Researcher: Our target is a lipocalin-like domain-containing protein from Sphingobacteriales, possibly just one domain of it. What is the site like?

Modeller: It spans several strands, nearby loops and a helical stretch. All structures and binding effects here are computed predictions, with no laboratory measurement behind them.

Researcher: The target sequence is MKIFKNLMVAFLLFGALSACKKSEGGDTQIGSGSMSAKVDGKDWTAGLAVQASKAGGVLALGGTGNGAQININIIAYSGPKSYPLGGPATGINPNQAIYTITNPLPPVAYNTMVGLGNGSLNVTKDEGGYVEGTFSYTARNQAGVTVTITDGKFKAKVQ

The starting design, a 64-residue minibinder with three helices, is SSAYERTLRELLDFVEKAPKHELGVFKEFLEQLIEFIEEMGLTSERARMLKEIFKKVIEAIERR

Here is the predicted structure of the unmutated complex.
Amino acid sequence: MKIFKNLMVAFLLFGALSACKKSEGGDTQIGSGSMSAKVDGKDWTAGLAVQASKAGGVLALGGTGNGAQININIIAYSGPKSYPLGGPATGINPNQAIYTITNPLPPVAYNTMVGLGNGSLNVTKDEGGYVEGTFSYTARNQAGVTVTITDGKFKAKVQ
Amino acid sequence: SSAYERTLRELLDFVEKAPKHELGVFKEFLEQLIEFIEEMGLTSERARMLKEIFKKVIEAIERR
């Protein structure tokens, strides 16, 4: 049950984006936007459409590629600026970045929340139905293993 | 403590100003984050503070 619930939290954010796409009558923006980063120094690129949502005052951003997902959630999103992800031991913030290895199974998720990691998302533009910017973070899984995400870039259509 | 108060204030300000129809989704997201903290067994002072913040914000949503 715990593994399903942890996956459900990550997938609920992705599922909320998919639900919005379904309300548009099915086929939507294949290939719109982009997301890329270095994962522990290795190039990673989203292979499918990068998705964003602003539902409920949360900017939810996601991309899937090469057997892994990157998801970033900004609580009470307020437009272009820098948002902390996780934070130093003395800081508290509700924002979250996740890196999930989905192949091979079972999935392994790394998270910034509650002191597991640290980083930032910088939104540089929010106009024309798109958000774009940069990101970087370190995150930790349940086993205490760290992943480092650098040179993050995105441009995503807000669904 | 001062990080606690700033974070709480920011979220309460969002609740006060947001359209009512967005608050249901926001509340559900906060509930999922509390569940995440509990399911992962995170018991640090930071984890306790975040859960407390989220619960207070949920209560404020329910009062609107």

The first variant is Y4N/E39D/A47F. Binder Tyr4 and Ala47 graze target Ile92 and Val114, while Glu39 forms a salt bridge with target Lys5. What happens?

Modeller: Predicted affinity decreases. No reliable bound arrangement emerges, so the cause is unclear.

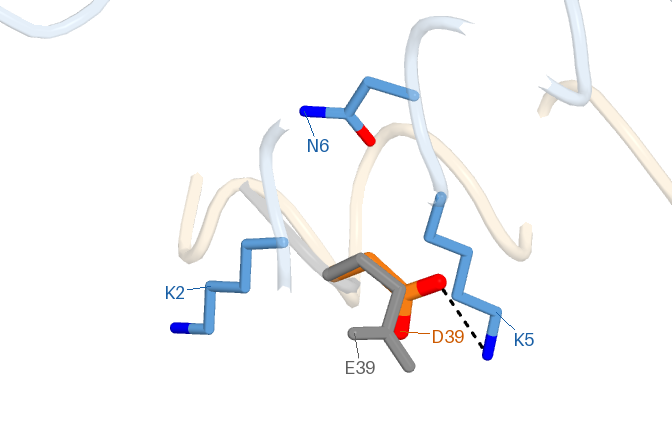
E39D near target Lys2, Lys5 and Asn6, with the old side chain gray, the new one orange and target residues blue. These views use one predicted model apiece and draw its polar contacts as dashes; a bond that most other predictions lack is treated as absent in the text.

Researcher: What about L33F/E35Q/L50I? The binder's leucines rest against target Met113 and Ile92, respectively, and its Glu35 pairs with target Lys5.

Modeller: Computed binding goes down, again without a trustworthy pose. Losing the charge pair or reshaping either leucine could be responsible.

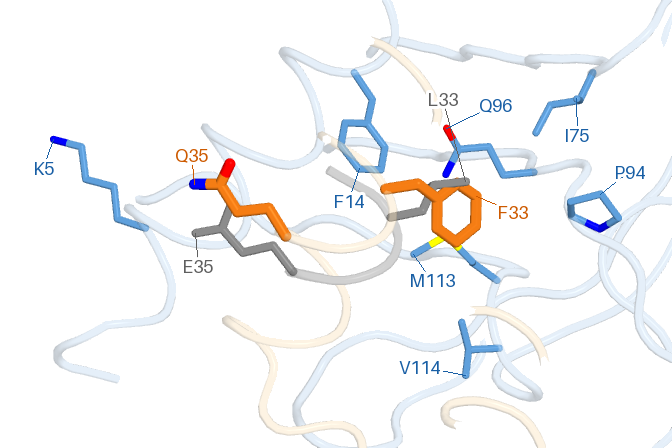
L33F/E35Q with target Lys5, Ile75 and Met113.

Researcher: And F26E/F29L/L33F? Binder Phe26 covers target Gly56, Val58 and Ile75; Phe29 meets target Leu13, Val58, Asn73 and Ile75; Leu33 meets target Met113.

Modeller: This is predicted to be strongly deleterious. The placement is uncertain, but burying a charge against that greasy patch is a plausible cost.

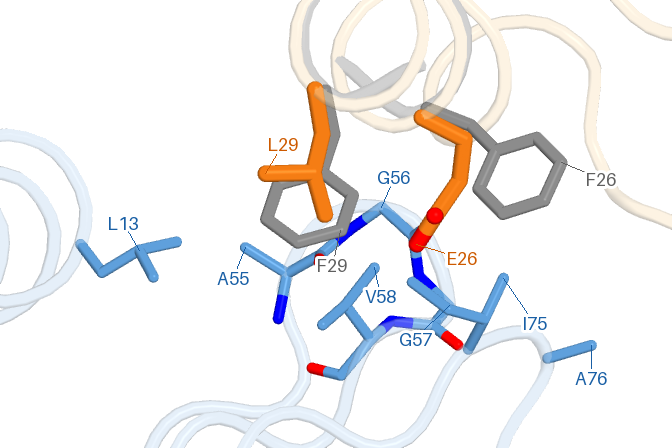
F26E/F29L laid onto the earlier design's pose, near target Gly56, Val58 and Ile75.

Researcher: Take F26L alone, on that same patch.

Modeller: Predicted affinity increases, making this the best design so far. Binder Leu26 touches the same residues more lightly, and Glu22 now reaches target Gly56. A smaller hydrophobic side chain may let the helix settle better.

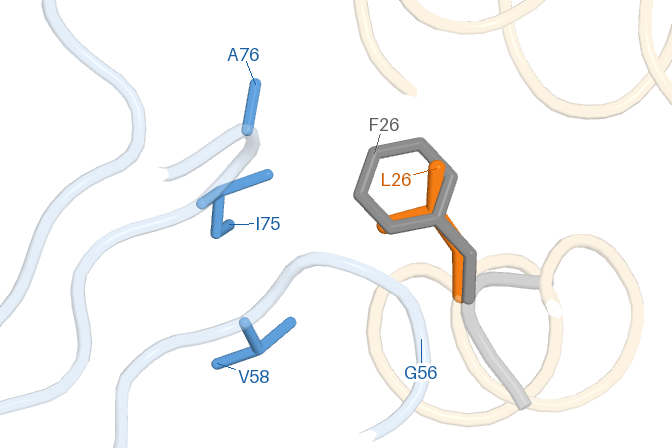
F26L beside target Gly56, Val58 and Ile75.

Researcher: From there, how does L26Q fare, replacing that light contact?

Modeller: Computed binding goes down sharply, and no dependable pose remains. Glutamine is similar in size but polar, suggesting that this spot needs a nonpolar group. Leucine stays.

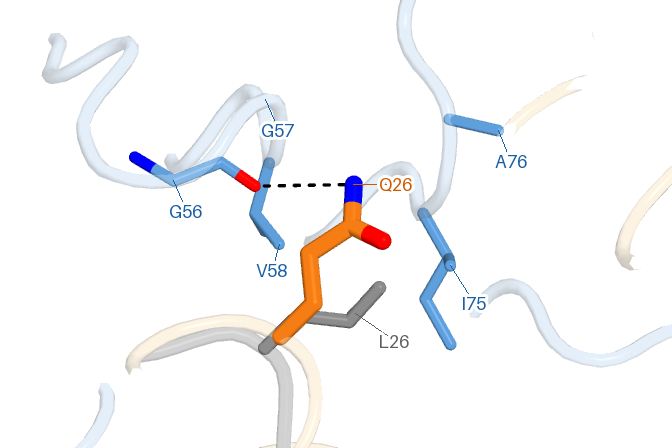
L26Q beside target Gly56, Val58 and Ile75.

Researcher: Consider A3E/M40W/R46N. Binder Ala3 skims the target's Thr90–Ile92 loop, Met40 touches target Gln142, and Arg46 hydrogen-bonds to the target backbone from Gly87 to Ala89.

Modeller: The combination is predicted to be beneficial and is carried forward. Binder Glu3 meets target Thr90, and Trp40 spreads over target Leu116, Asn141 and Gln142. Binder Asn46 bonds to the backbone of target Thr90 and lies against Gly91 and Ile92. The broad ring and closer loop contact may both help, but their effects cannot be separated.

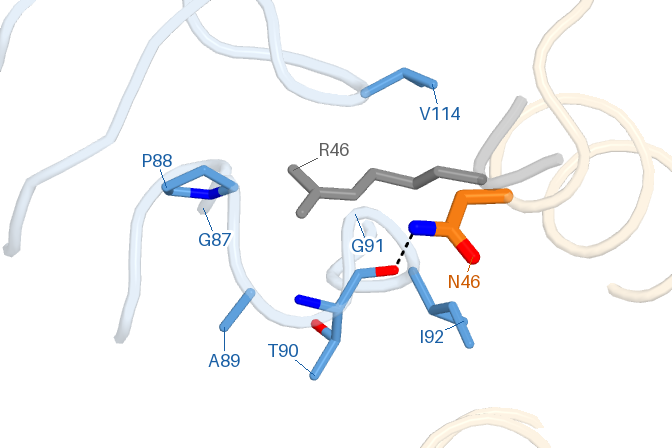
R46N along the target's Gly87–Ile92 loop.

Researcher: Next is E22R/L42F/A47R. Binder Glu22 bonds to the backbone of target Gly56, Leu42 contacts target Leu116, and Ala47 brushes target Val114.

Modeller: Predicted affinity decreases greatly, with no credible pose. All three side chains grow, so crowding is possible, though unproven.

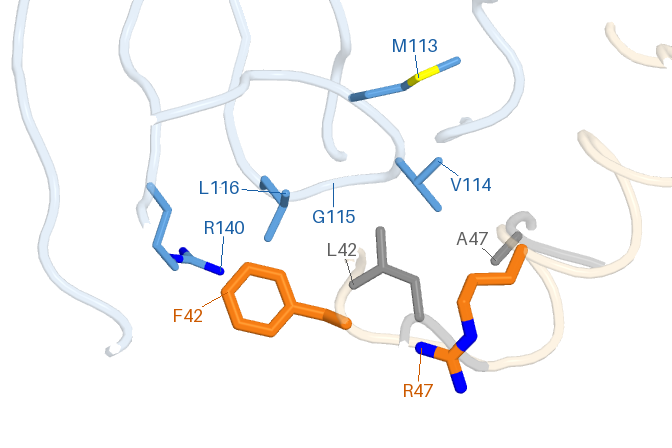
L42F/A47R laid onto the earlier design's pose, near target Val114, Leu116 and Arg140.

Researcher: What does F29H/L33K do? Binder Phe29 lies on target Val58, Asn73 and Ile75, and Leu33 on target Met113.

Modeller: Computed binding goes up, giving a new best design so far. Binder His29 keeps the contact with target Val58. Binder Lys33 hydrogen-bonds to target Asn73, Gln96 and the Pro94 backbone while lying against Ile75 and Met113. Lysine seems suited to this mixed pocket, with a greasy stem and a polar tip.

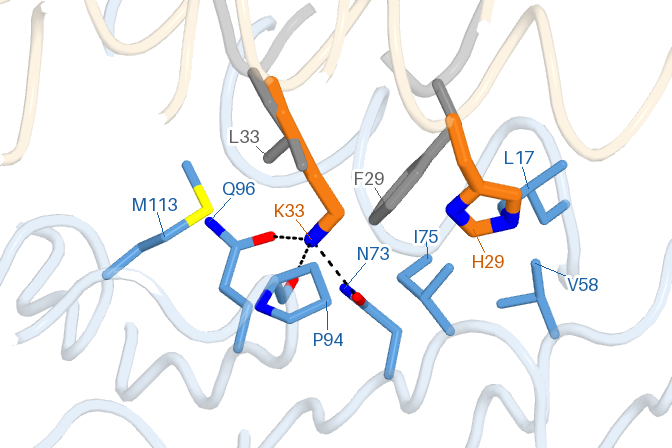
F29H/L33K among target Val58, Asn73, Pro94, Gln96 and Met113.

Researcher: Try F14H/E39K/L42A. Binder Phe14 covers target Gly56 and Gly57, Glu39 is marginally near target Lys5 and Gln142, and Leu42 meets target Val114.

Modeller: The set is predicted to be neutral and is not kept. Binder His14 shifts to target Ala76, Ala42 still reaches target Val114, and Lys39 approaches the like-charged target Lys5. Added contacts from the binder's first helix may offset that repulsion.

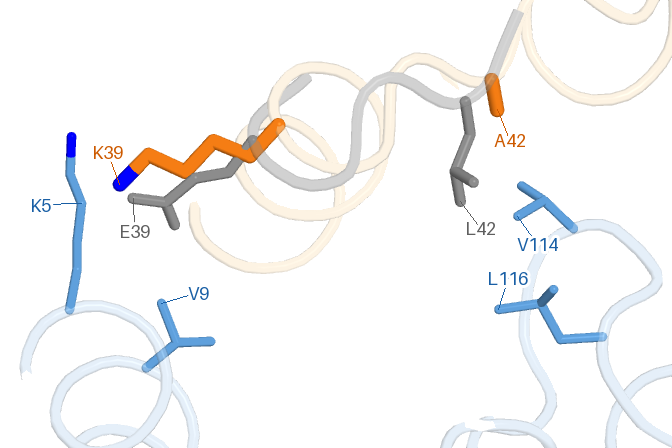
E39K/L42A near target Lys5, Val114 and Leu116.

Researcher: Suppose we restore starting residues with L26F/K33L/N46R. Binder Leu26 grazes the target's Val58 patch, Lys33 holds its hydrogen bonds, and Asn46 bonds to target Thr90.

Modeller: Predicted affinity decreases. Binder Phe26 makes fuller contact, but Leu33 only packs, and Arg46 moves to target Pro88 and Val114. The lost hydrogen bonds may explain the decline.

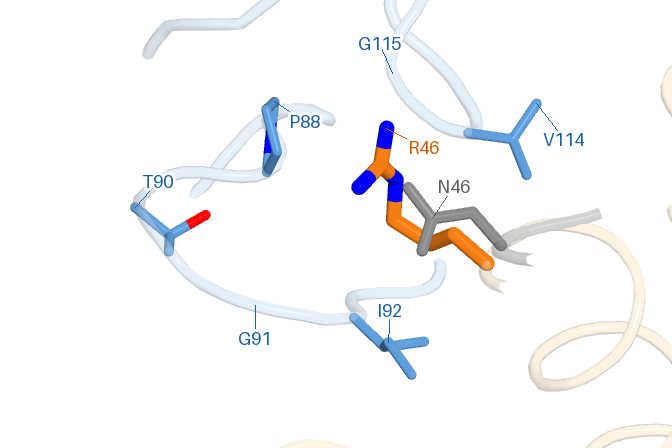
N46R near target Pro88, Thr90 and Val114.

Researcher: How about L11P/E39L/F54Y? Binder Leu11 skims target Ile75 and Ala76, Glu39 skims target Lys5 and Gln142, and Phe54 sits on target Pro94.

Modeller: These changes are predicted to be deleterious. Binder Leu39 gains packing with target Lys5, Asn6 and Val9, and Tyr54 bonds to the target's Pro94 backbone, so the contacts don't explain it. Proline may destabilize the binder's first helix.

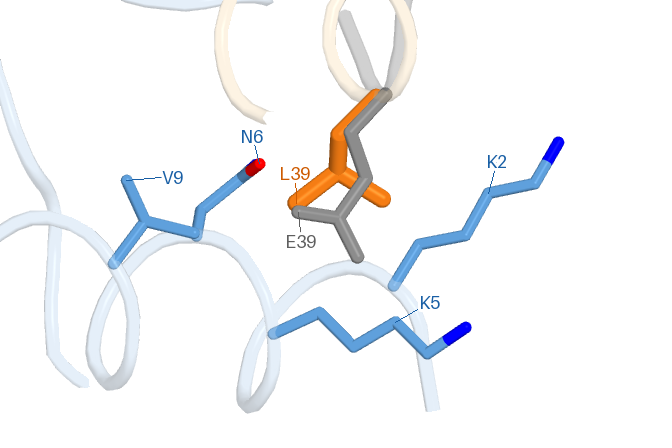
E39L beside target Lys5, Asn6 and Val9.

Researcher: And E39D alone, shortening that loosely engaged glutamate?

Modeller: Computed binding holds about level, so glutamate stays. Binder Asp39 only brushes target Lys2 and Gln142. This hints that Y4N or A47F caused the first variant's decline, although the surrounding design differs.

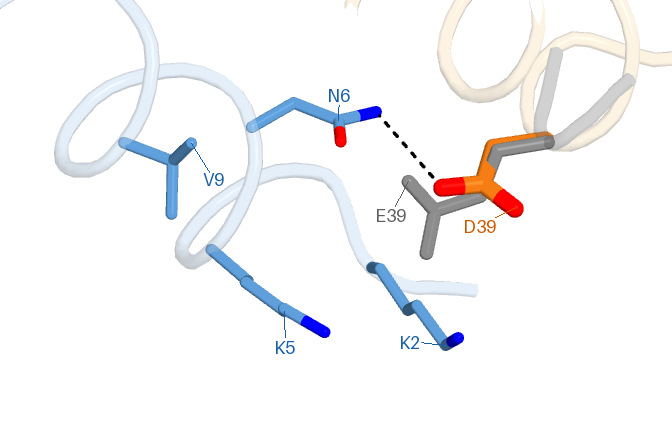
E39D near target Lys2, Lys5 and Val9.

Researcher: What of F14L/E22G/M49E? Binder Phe14 and, more faintly, Glu22 touch target Gly56 and Gly57, while Met49 rests on target Ile92.

Modeller: Predicted affinity increases, and all three are carried forward. Binder Leu14 meets target Gly57 and Ala76, Gly22 forms a backbone-to-backbone hydrogen bond with target Gly56, and Glu49 hardly reaches target Ile92. Binder Leu26 also sits more firmly. Less bulk may allow a closer approach to the target's glycine loop.

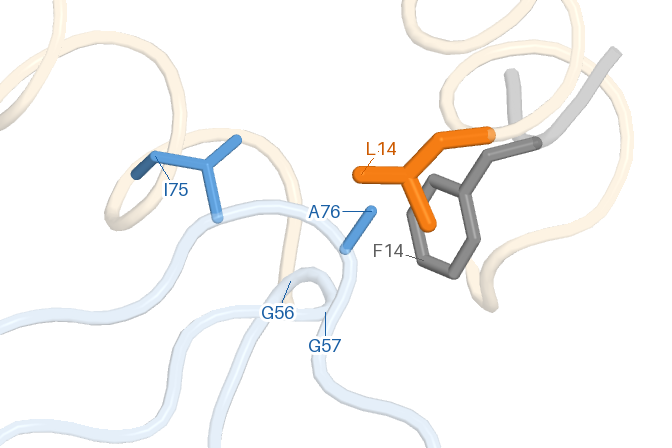
F14L beside target Gly56, Gly57 and Ala76.

Researcher: Now K33L by itself, where the binder's lysine bonds to target Asn73, Gln96 and Pro94?

Modeller: Computed binding goes down. Binder Leu33 retains only the contact with target Met113. This single change supports a role for lysine's reach and hydrogen bonding, so lysine stays.

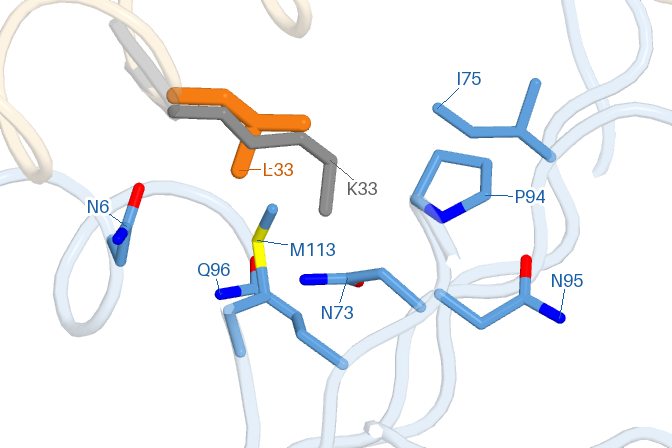
K33L among target Asn73, Pro94, Gln96 and Met113.

Researcher: Take E35R/F36L/L50W. Binder Glu35 has no lasting partner, Phe36 contacts target Asn111 and Leu116, and Leu50 contacts target Ile92.

Modeller: This variant is predicted to be neutral and is set aside. Binder Trp50 extends across target Ile92, Asn93, Pro94 and Met113, but Leu36 loses target Leu116, and Arg35 merely grazes target Asn6 and Val9. Gains and losses may cancel.

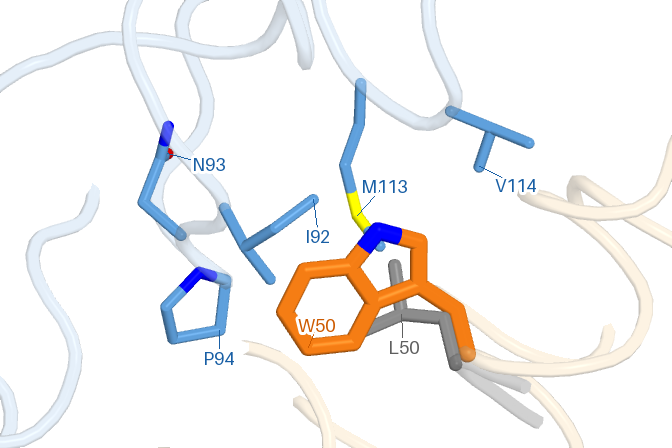
L50W against target Ile92, Asn93, Pro94 and Met113.

Researcher: And G22E/L26F/W40Y? Binder Gly22 bonds to target Gly56, Leu26 covers target Gly56, Val58 and Ile75, and Trp40 spans target Asn111, Leu116 and Arg140 through Gln142.

Modeller: The trio is predicted to be deleterious. Binder Glu22 still bonds to target Gly56, but Phe26 misses target Val58. Binder Tyr40 bonds to the backbone of target Ala109 while giving up Asn111, Arg140 and Asn141. Reduced packing may outweigh the new bond.

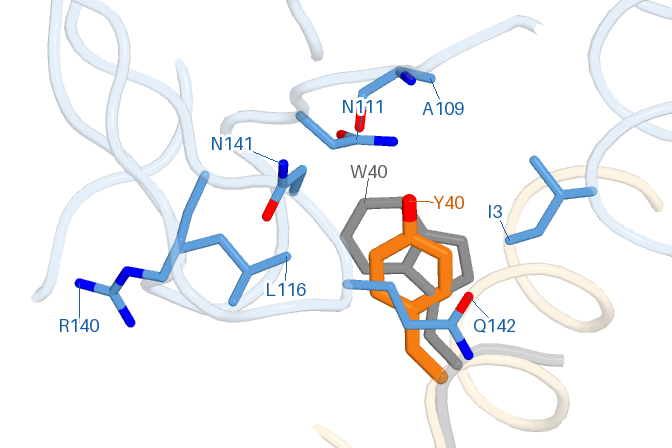
W40Y near target Ala109, Asn111, Leu116 and Gln142.

Researcher: Which design is best overall?

Modeller: The one combining F26L, A3E/M40W/R46N, F29H/L33K and F14L/E22G/M49E. Its predicted binding is far better than the starting design's, with a confidently modelled interface.

Its sequence is SSEYERTLRELLDLVEKAPKHGLGVLKEHLEQKIEFIEEWGLTSENARELKEIFKKVIEAIERR

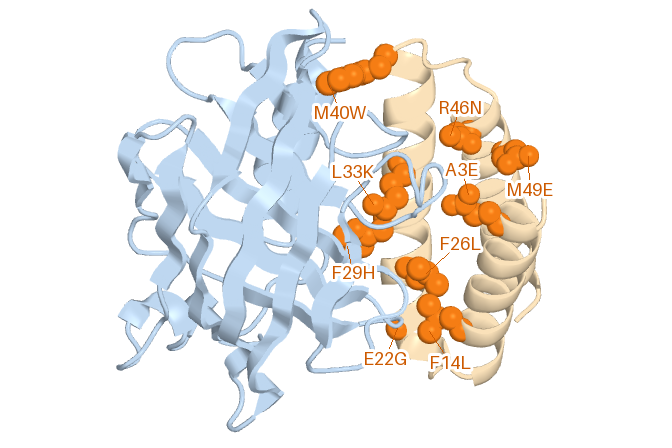
The final complex, with the target pale blue, the binder pale orange and side chains that differ from the start as orange spheres.

Researcher: What does this target want from a binder?

Modeller: The predictions most clearly favor leucine at binder position 26, against target Val58 and Ile75, and lysine at 33, reaching target Asn73, Gln96 and Pro94.

With support only from combined changes, they favor binder Leu14 and Gly22 by the target's glycine loop, His29 on target Val58, broad Trp40 near target Leu116 and Gln142, and compact Asn46 by target Ile92. Hydrophobic binder residues at 36, 50 and 54 complete the interface, while 39 appears tolerant.

They disfavor polar side chains at binder position 26, leucine at 33 and, more tentatively, bulk at 47 or proline in the first helix.